# An antibody Fv against a bacterial plasmid stabilization system protein

## The starting interface

The starting design was an antibody Fv that sat across a largely helical face of its target, a bacterial plasmid stabilization system protein. All structures and changes in binding described here were computed, not measured.

Target sequence: MYKIEVTKAFQEDIGRLDRKVARLVLDKAEWIAEHPEAARFPLRHMPEDLRGLHKYRAGDYRMFFWIAHERQHMVLYRVLHRSEAYRQLGL

Starting design: VH: EVQLVESGGGLVQPGGSLRLSCAASGFTFSLSEMHWVRQAPGKGLEWVAYIDVFRGDTSYADSVKGRFTISADTSKNTAYLQMNSLRAEDTAVYYCARLELFYDGDDIDSVDIVIAYWGQGTLVTVSS VL: DIQMTQSPSSLSASVGDRVTITCRASQSIDDDLAWYQQKPGKAPKLLIYSASTLHSGVPSRFSGSRSGTDFTLTISSLQPEDFATYYCQQYYSTPLTFGQGTKVEIK

This is the structural model for those sequences.
């Protein structure tokens, strides 16, 4: 199982979610950390500072994260509503 | 395998204090939500409190608000229940408990957050 | 706060009997109801969640149903290991609340 690192932005994002959404996001994060090979296709056409970013679906929200295989870490970056995610990431 | 081991129970006088510990293993404690549930001798179950270990949110039963504090230490994979101003009616076996999440895919409406894992309990007796 | 009124408080039954336990919520809780089994000196064990869904490993003789705010646990053919106290519990909102319990005893 990969170790989970969390950004300040993720902590702020998840703190604003309803309890059920937050629980689902955290359960999916734990599952991905147990199965890091499942994160196969990073988002395309990302700027340099977001290169390699993955997303995972949790209801109307999207969990954004990196997989650092060399360190066996998963980095939780943001959790954003699908209607705002593109704009909030500066895309 | 999920394991929850309570400790810290004992005999205490009314007005006293006691801290219960719940040592956890077999899951990612830092992402978890931990609960305390108590059972007075010969009586039913009463929910006491929970903590979202990741977000830090807490909630308490009215019967313990202002007297009990739930907390967690992720470096020790341990949840705590600090009990102050103890009363005779706080006499109970105290269980720590962990939820399990049940859901279909990414459907928020299908999410059930259910207490599914329980420790063995620790007895707190409040008596003169 | 949501009150859970459970009945009966106790019942006596024989092996093979059909047993029915009811639980009523003081307000709508959707299907956010669980049933637990507890044997003396042991922690509760989850039987049913979402009113009617069996938890993994629970025998099919256990079933749950809902009609409005009335919830029912049924044991279709009671076995020796089923003599225990049963609790309903709502998880719709905090504070989480349990019914008073139903003790199922050997007749």
């Amino acid at each position: 199982m990969y170790k989970i690192e969390v950004t300040k932005a993720f902590q702020e994002d998840i703190g604003r979610l309803d309890r059920k959404v937050a629980r689902l996001v955290l359960d999916k994060a734990e599952w991905i950390a147990e199965h890091p090979e499942a994160a196969r296709f990073p988002l395309r056409h990302m700027p340099e500072d977001l290169r390699g970013l993955h997303k995972y679906r949790a209801g109307d929200y999207r969990m954004f994260f990196w997989i650092a295989h060399e360190r066996q870490h998963m980095v939780l970056y943001r959790v954003l509503h699908r209607s705002e995610a593109y704009r909030q990431l500066g895309l | 395998e999920v394991q929850l081991v309570e400790s810290g129970g004992g005999l205490v006088q009314p007005g006293g204090s006691l801290r219960l510990s719940c040592a956890a293993s077999g899951f990612t404690f830092s992402l978890s939500e931990m609960h305390w549930v108590r059972q007075a001798p010969g009586k039913g179950l009463e929910w006491v409190a929970y903590i979202d270990v990741f977000r830090g949110d807490t909630s308490y039963a009215d019967s313990v608000k202002g007297r009990f504090t739930i907390s967690a230490d992720t470096s020790k994979n341990t949840a705590y229940l600090q009990m102050n101003s103890l009363r005779a009616e706080d006499t109970a076996v105290y269980y720590c408990a962990r939820l399990e999440l049940f859901y279909d895919g990414d459907d928020i409406d299908s999410v059930d957050i259910v207490i599914a894992y329980w420790g063995q309990g620790t007895l707190v007796t409040v008596s003169s | 706060d949501i009150q859970m009124t459970q009945s009966p408080s106790s019942l006596s039954a024989s092996v093979g009997d059909r047993v029915t336990i009811t639980c009523r919520a003081s307000q709508s809780i959707d299907d956010d109801l669980a049933w637990y089994q507890q044997k003396p000196g042991k922690a509760p064990k989850l039987l049913i969640y979402s009113a009617s869904t069996l938890h993994s490993g629970v025998p099919s003789r256990f079933s749950g149903s809902r009609s409005g705010t009335d919830f029912t646990l049924t044991i279709s053919s009671l076995q020796p290991e089923d003599f225990a106290t049963y609790y309903c519990q709502q998880y719709y909102s905090t504070p989480l609340t349990f019914g008073q319990g139903t003790k199922v005893e050997i007749k």

Binder residues are marked HC (heavy chain) or LC (light chain), and unmarked residues belong to the target. Numbering runs sequentially along each chain and follows no antibody scheme.

The heavy chain carried the interface. In CDR-H1, HC Thr28 hydrogen-bonded to Glu30, and HC Leu31 lay against Ile4 and Glu30. In CDR-H2, HC Phe54 covered a hydrophobic patch of Val6, Phe10, Ile14 and Leu26, while HC Arg55 bonded to the nearby backbone. HC Glu33 and HC Asp52 formed salt bridges with Arg19 and Arg23, respectively. The long CDR-H3 followed the helix from Arg19 to Asp27 and reached across to Arg57.

Each trial altered the incumbent, meaning the best design so far, and was judged against it.

## CDR-H1 and its neighbours

In trial 1, HC p.Leu31Lys + HC p.Phe54Tyr brought a large predicted loss in affinity relative to the starting design. The variant could not be placed reliably, so its contacts were unknown. Both original side chains had touched nonpolar surface, where a new charge or hydroxyl may have been costly to strip of water.

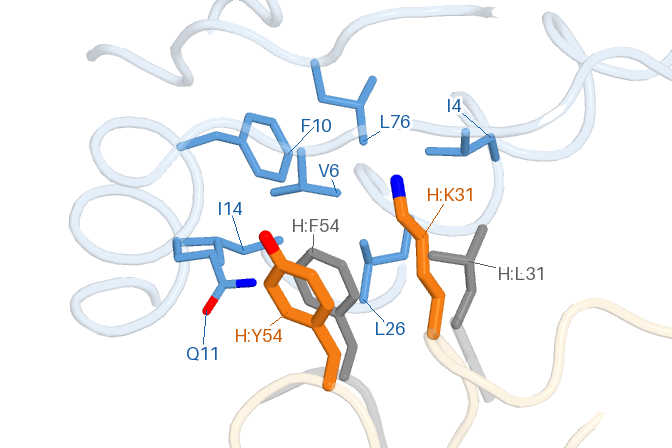
HC p.Leu31Lys + HC p.Phe54Tyr overlaid on the incumbent's pose, with old side chains gray, new ones orange, and target residues, including Ile4, Phe10 and Leu26, blue. The close-ups each come from a single predicted structure, whose polar contacts are dashed; the discussion ignores those that don't recur across predictions.

The trial 2 variant, HC p.Leu31Ile + HC p.Ile113Thr, was predicted to associate far less readily than the incumbent. HC Ile31 kept the backbone hydrogen bond to Arg23 and exchanged contact with Ile4 for Leu26. HC Ile113 had rested against Arg19, Lys20 and Arg23, whereas threonine only grazed Arg19 and Lys20. Arginine and lysine have long hydrocarbon stems, and uncovering them plausibly contributed to the loss.

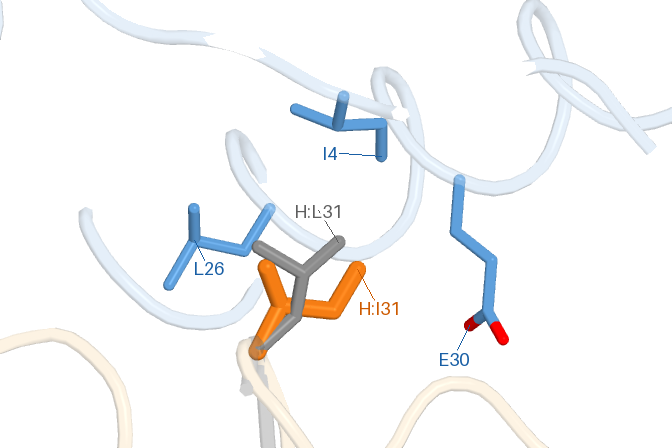
HC p.Leu31Ile beside Ile4, Leu26 and Glu30.

Consider trial 3, HC p.Leu31Ile + HC p.Ile113Lys, which greatly worsened modelled binding. HC Ile31 kept the leucine's contacts and added Leu26, while HC Lys113 traded the old packing for a salt bridge to Asp27. Elsewhere, CDR-H1 rearranged its hydrogen bonds, HC Glu33 lost its bridge to Arg19, and HC Phe54 left Phe10. The new ion pair apparently could not repay these losses.

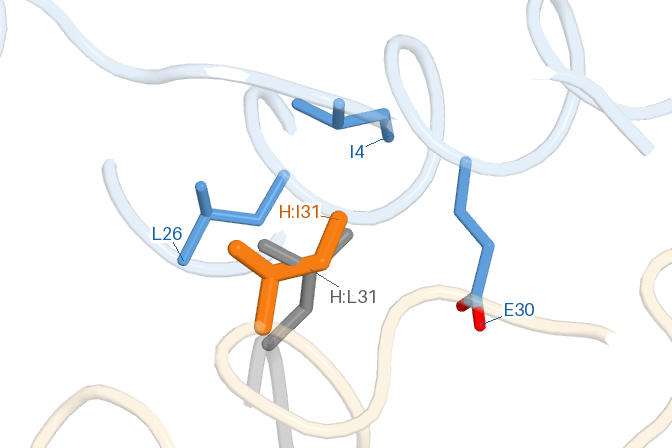
HC p.Leu31Ile in this variant, with Ile4, Leu26 and Glu30.

## The CDR3 loops around Arg19 and Lys20

On the prediction for trial 4, HC p.Val111Leu + LC p.Thr94Phe made binding stronger, and the variant became the incumbent. HC Leu111 kept the valine's packing and backbone hydrogen bond with Lys20. LC Thr94 had made no lasting contact, but phenylalanine reached Arg19. HC Ile108 also gained Lys20, while HC Leu31 lost Ile4. Fuller coverage of the basic side chains was a likely benefit, although neither change was tested alone.

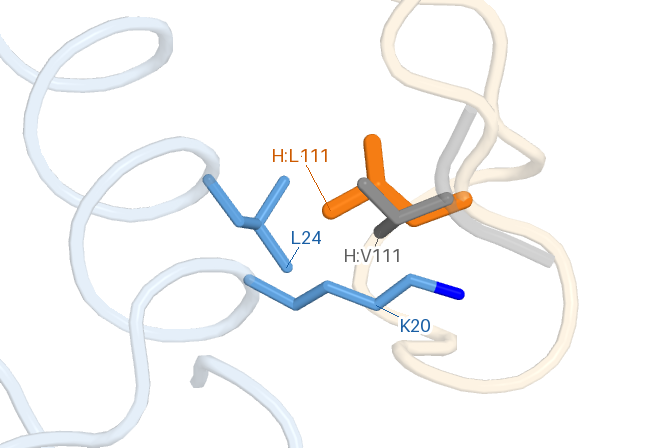
HC p.Val111Leu next to Lys20 and Leu24.

As for trial 5, HC p.Leu31His + HC p.Ile108Leu, the binder ended up with far worse predicted binding. HC Leu31 had touched Glu30, and HC Ile108 had fitted against Lys20, Val21 and Leu24. No dependable structure emerged to show whether histidine's polar ring or leucine's different branching mattered more.

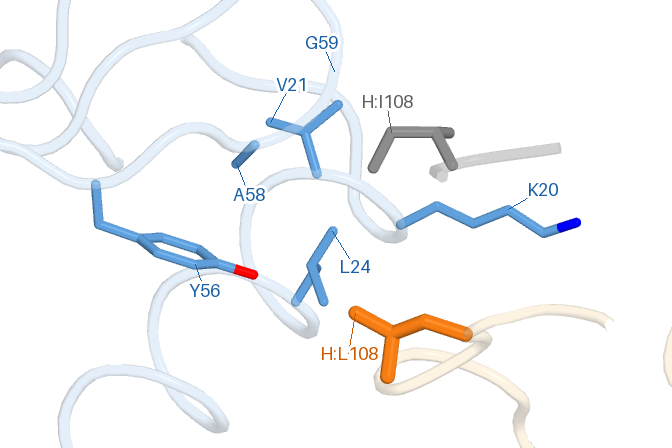
HC p.Ile108Leu overlaid on the incumbent's pose near Lys20, Val21 and Leu24.

## The hydrophobic patch and the Arg57 edge

With HC p.Phe27Trp + HC p.Phe54Tyr, the trial 6 binder was expected to bind far less avidly than the incumbent. Its placement was uncertain. HC Phe27 had only brushed Glu30, though a larger ring could have disturbed its own loop. This second setback involving HC Tyr54 suggested that the hydrophobic patch accommodated a hydroxyl poorly.

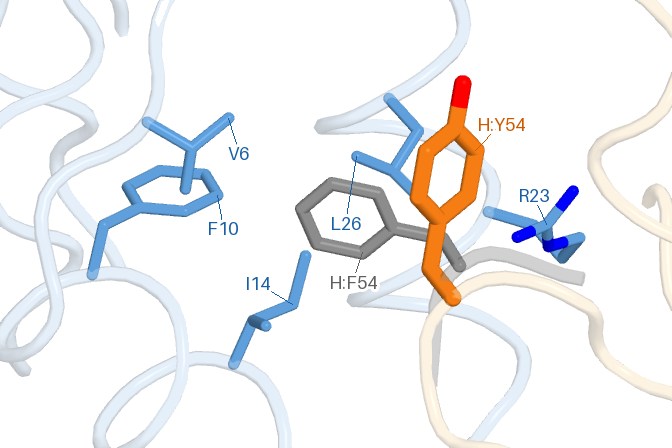
HC p.Phe54Tyr overlaid on the incumbent's pose among Val6, Phe10, Ile14 and Leu26.

After HC p.Phe54Ile + HC p.Tyr103Lys in trial 7, the binder showed a loss in computed affinity. HC Ile54 still covered the patch and added a backbone hydrogen bond to Gln11. HC Lys103 stayed against Leu24 but replaced tyrosine's packing and hydrogen bond at Asp27 with a salt bridge. CDR-H1 contacts shifted toward Ile4, and HC Asp106 lost its packing against Arg57. With the patch still covered, the missing tyrosine ring was a reasonable but unproven suspect.

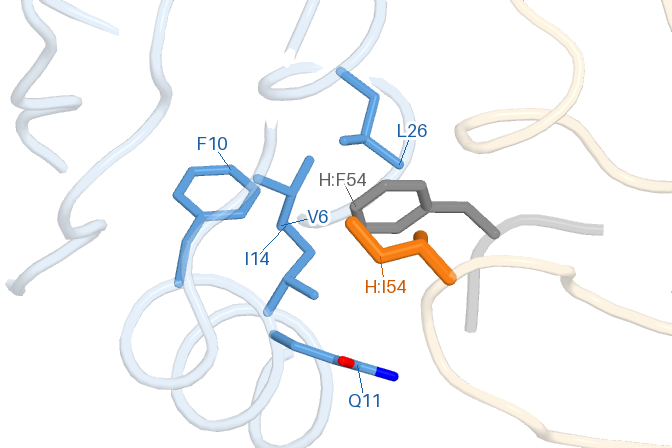
HC p.Phe54Ile with Val6, Phe10, Gln11, Ile14 and Leu26.

In trial 8, the HC p.Tyr50Asp + HC p.Asp106Gln variant was modelled as associating much less readily. It had no trustworthy bound structure. HC Asp106 had formed a salt bridge with Arg57 and a backbone hydrogen bond with Gly59, and neutral glutamine could not supply that charge. HC Tyr50 had only skimmed Arg19, but its ring may have supported neighbouring loops.

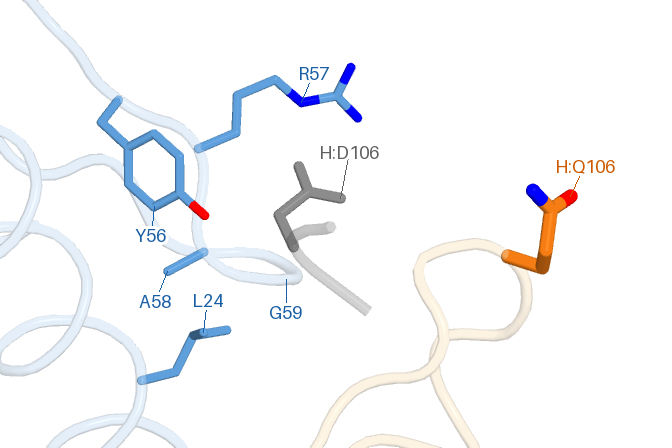
HC p.Asp106Gln overlaid on the incumbent's pose beside Arg57, Ala58 and Gly59.

Take trial 9, HC p.Phe27Tyr + HC p.Phe54Pro, which sharply worsened predicted binding. The new contacts could not be established. HC Phe27 had been marginal to the interface, whereas HC Phe54 had spanned the hydrophobic patch. Proline has little reach and restricts the backbone, so it may have both uncovered the patch and distorted CDR-H2.

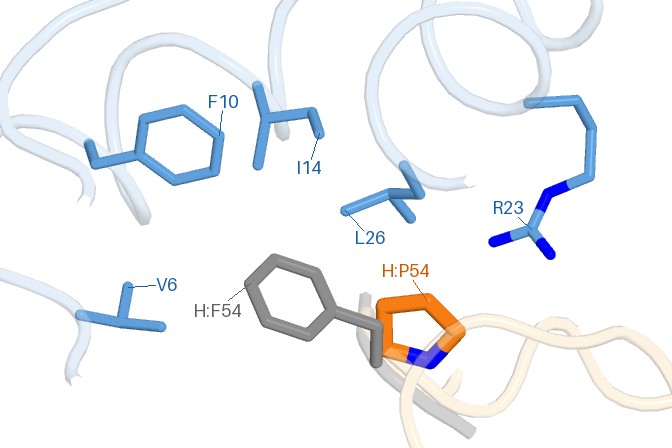
HC p.Phe54Pro overlaid on the incumbent's pose facing Val6, Phe10, Ile14 and Leu26.

By the calculation for trial 10, HC p.Leu31Ala + HC p.Asp106Val made binding much weaker. No clear binding mode remained. Alanine probably fell short of the surface that leucine had reached at Glu30, and valine, like glutamine before it, could not form the salt bridge to Arg57.

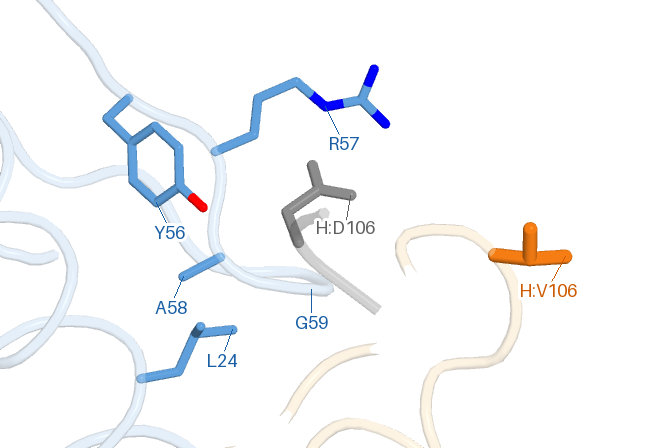
HC p.Asp106Val overlaid on the incumbent's pose near Arg57, Ala58 and Gly59.

## The stretch from Ile14 to Asp27

As for HC p.Arg55Thr + HC p.Tyr103Glu in trial 11, computed binding ended up far worse. The bound geometry was unresolved. HC Arg55 had hydrogen-bonded to the backbone of Ile14 and Leu17 while lying against Ile14 and Ala22, a span probably beyond threonine. HC Glu103 would also have brought a negative charge close to Asp27.

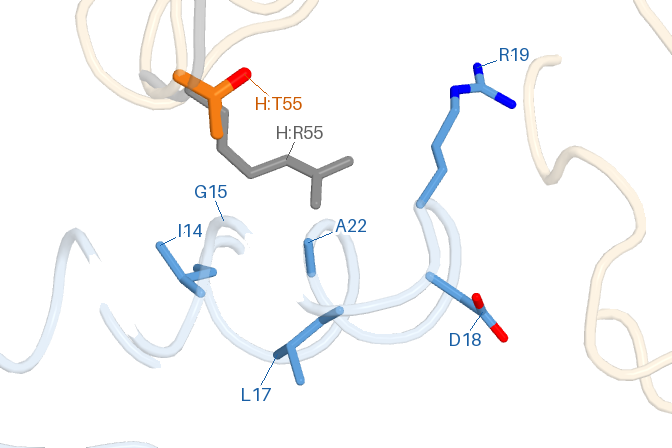
HC p.Arg55Thr overlaid on the incumbent's pose with Ile14, Leu17 and Ala22.

The trial 12 binder, carrying HC p.Ser32Arg + HC p.Phe54Glu, was predicted to hold the target much less avidly. It could not be positioned with confidence, but the earlier contacts suggested two problems. HC Ser32 had lain just within reach of Arg23, where arginine would add bulk and like charge. HC Glu54 would have pressed a carboxylate against the hydrophobic patch.

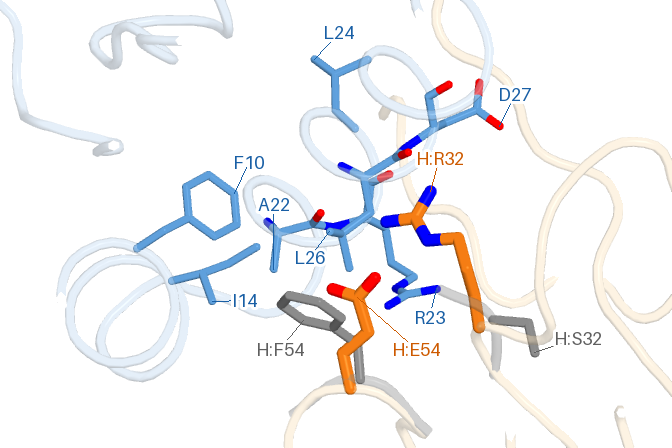
HC p.Ser32Arg + HC p.Phe54Glu overlaid on the incumbent's pose near Phe10, Ile14, Arg23 and Leu26.

After HC p.Leu31Gly + HC p.Tyr103Asp in trial 13, predicted affinity fell far below the incumbent's. No reliable complex was obtained. Glycine removed the side chain that had met Glu30 and may have loosened CDR-H1. Aspartate removed the ring that had covered Leu24 and, like glutamate earlier, risked repelling Asp27.

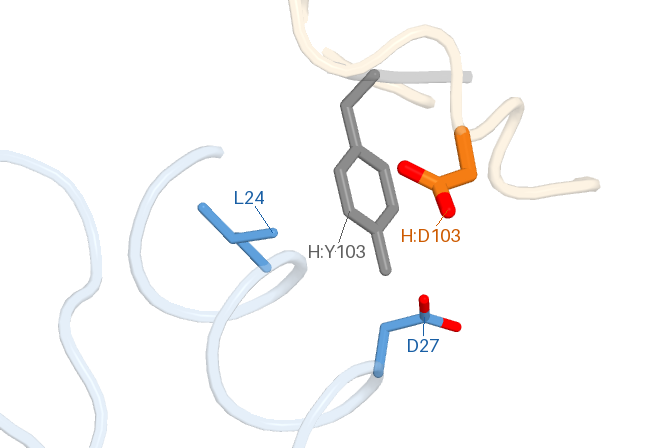
HC p.Tyr103Asp overlaid on the incumbent's pose beside Leu24 and Asp27.

The HC p.Leu101Gly + LC p.Phe94Tyr variant of trial 14 was expected to associate far less readily. Its orientation on the target was unclear. HC Leu101 had lain against Arg23 and Asp27, so glycine probably left a gap. Any effect of adding a hydroxyl to LC Phe94, beside Arg19, could not be separated from this.

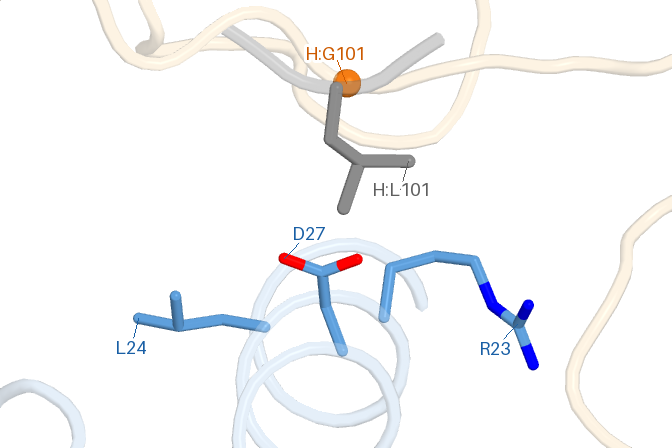
HC p.Leu101Gly overlaid on the incumbent's pose with Arg23, Leu24 and Asp27.

Consider HC p.Arg55Glu + HC p.Phe102Leu, which in trial 15 severely worsened modelled binding. The variant had no dependable placement. Unlike arginine, glutamate cannot donate side-chain hydrogen bonds to backbone carbonyls, so the hold on Ile14 and Leu17 was probably lost. HC Phe102 had lacked a persistent target contact but might have helped shape CDR-H3.

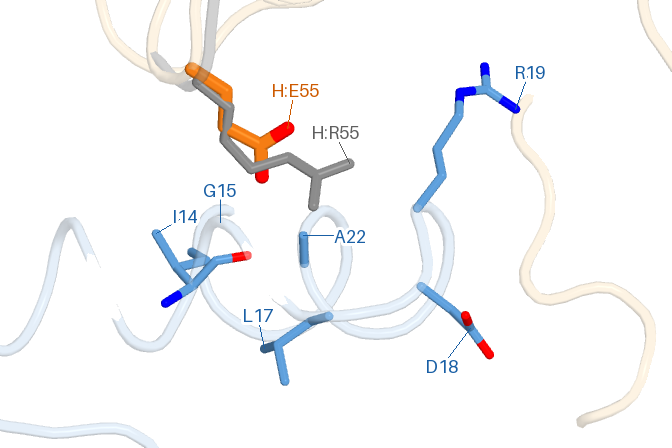
HC p.Arg55Glu overlaid on the incumbent's pose near Ile14, Leu17, Asp18 and Ala22.

On the prediction for trial 16, HC p.Leu101His + HC p.Ile113Gln made binding far weaker. Together, the original aliphatic residues had covered Arg19, Lys20, Arg23 and Asp27. The new contacts were too uncertain to interpret, but the result fitted the idea that this charged surface favored nonpolar partners at these positions.

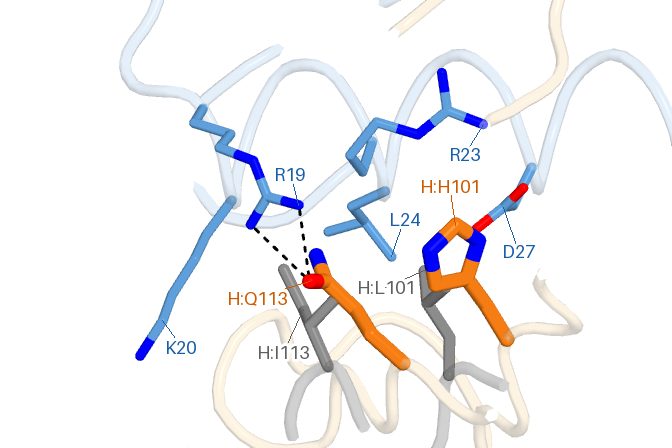
HC p.Leu101His + HC p.Ile113Gln with Arg19, Lys20, Arg23 and Asp27.

As for trial 17, HC p.Phe54Leu + LC p.Leu96Tyr, the binder ended up with better predicted binding and became the incumbent. HC Leu54 gave up Val6, kept Phe10, Ile14 and Leu26, and gained packing and a backbone hydrogen bond with Gln11. LC Tyr96 hydrogen-bonded to Arg19, where leucine had made no stable contact.

Elsewhere, HC Thr28 exchanged Met1 for Ile4, HC Leu31 exchanged Glu30 for Ile4 and Leu26, and HC Asp106 lost its backbone bond to Gly59. The Gln11 bond had also appeared in trial 7, so it did not guarantee improvement. Either change, or both, could have supplied the gain.

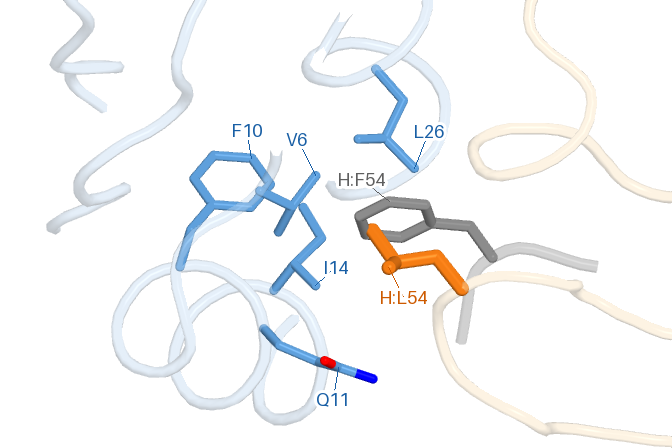
HC p.Phe54Leu among Val6, Phe10, Gln11, Ile14 and Leu26.

## The whole interface

The best design overall came from trial 17 and carried HC p.Phe54Leu + HC p.Val111Leu + LC p.Thr94Phe + LC p.Leu96Tyr. Its predicted binding was far better than that of the starting design.

Final design: VH: EVQLVESGGGLVQPGGSLRLSCAASGFTFSLSEMHWVRQAPGKGLEWVAYIDVLRGDTSYADSVKGRFTISADTSKNTAYLQMNSLRAEDTAVYYCARLELFYDGDDIDSLDIVIAYWGQGTLVTVSS VL: DIQMTQSPSSLSASVGDRVTITCRASQSIDDDLAWYQQKPGKAPKLLIYSASTLHSGVPSRFSGSRSGTDFTLTISSLQPEDFATYYCQQYYSFPYTFGQGTKVEIK

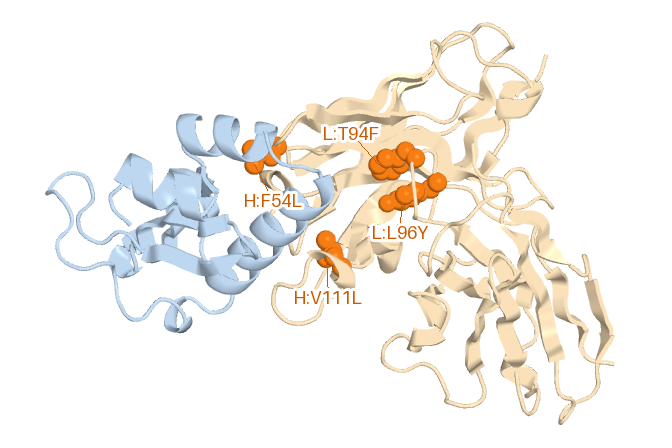
The final complex, with the target pale blue, the binder pale orange, and side chains that differ from the start as orange spheres.

Because changes always came in pairs, the preferences at single positions remained inferences. The predictions favored nonpolar side chains at HC 54, against Phe10, Ile14 and Leu26, and at HC 31, beside Ile4, with leucine serving at both. Along the helix, they favored aliphatic packing from HC Leu101, HC Ile108, HC Leu111 and HC Ile113, even against charged residues. Aromatic rings suited HC Tyr103, over Leu24 and Asp27, and LC Phe94 and LC Tyr96, around Arg19.

Polar anchors surrounded this packing. HC Arg55 bonded to the target's backbone, HC Glu33 and HC Asp52 met the basic cluster of Arg19 and Arg23, and HC Asp106 paired with Arg57. HC Thr28 and HC Arg98 engaged Glu30. Of these, only HC Arg55 and HC Asp106 were varied, and the predictions favored keeping both.

They disfavored tyrosine, proline or glutamate at HC 54, acids facing Asp27, small or polar replacements at HC 31, HC 101 and HC 113, and giving up established packing for a new salt bridge.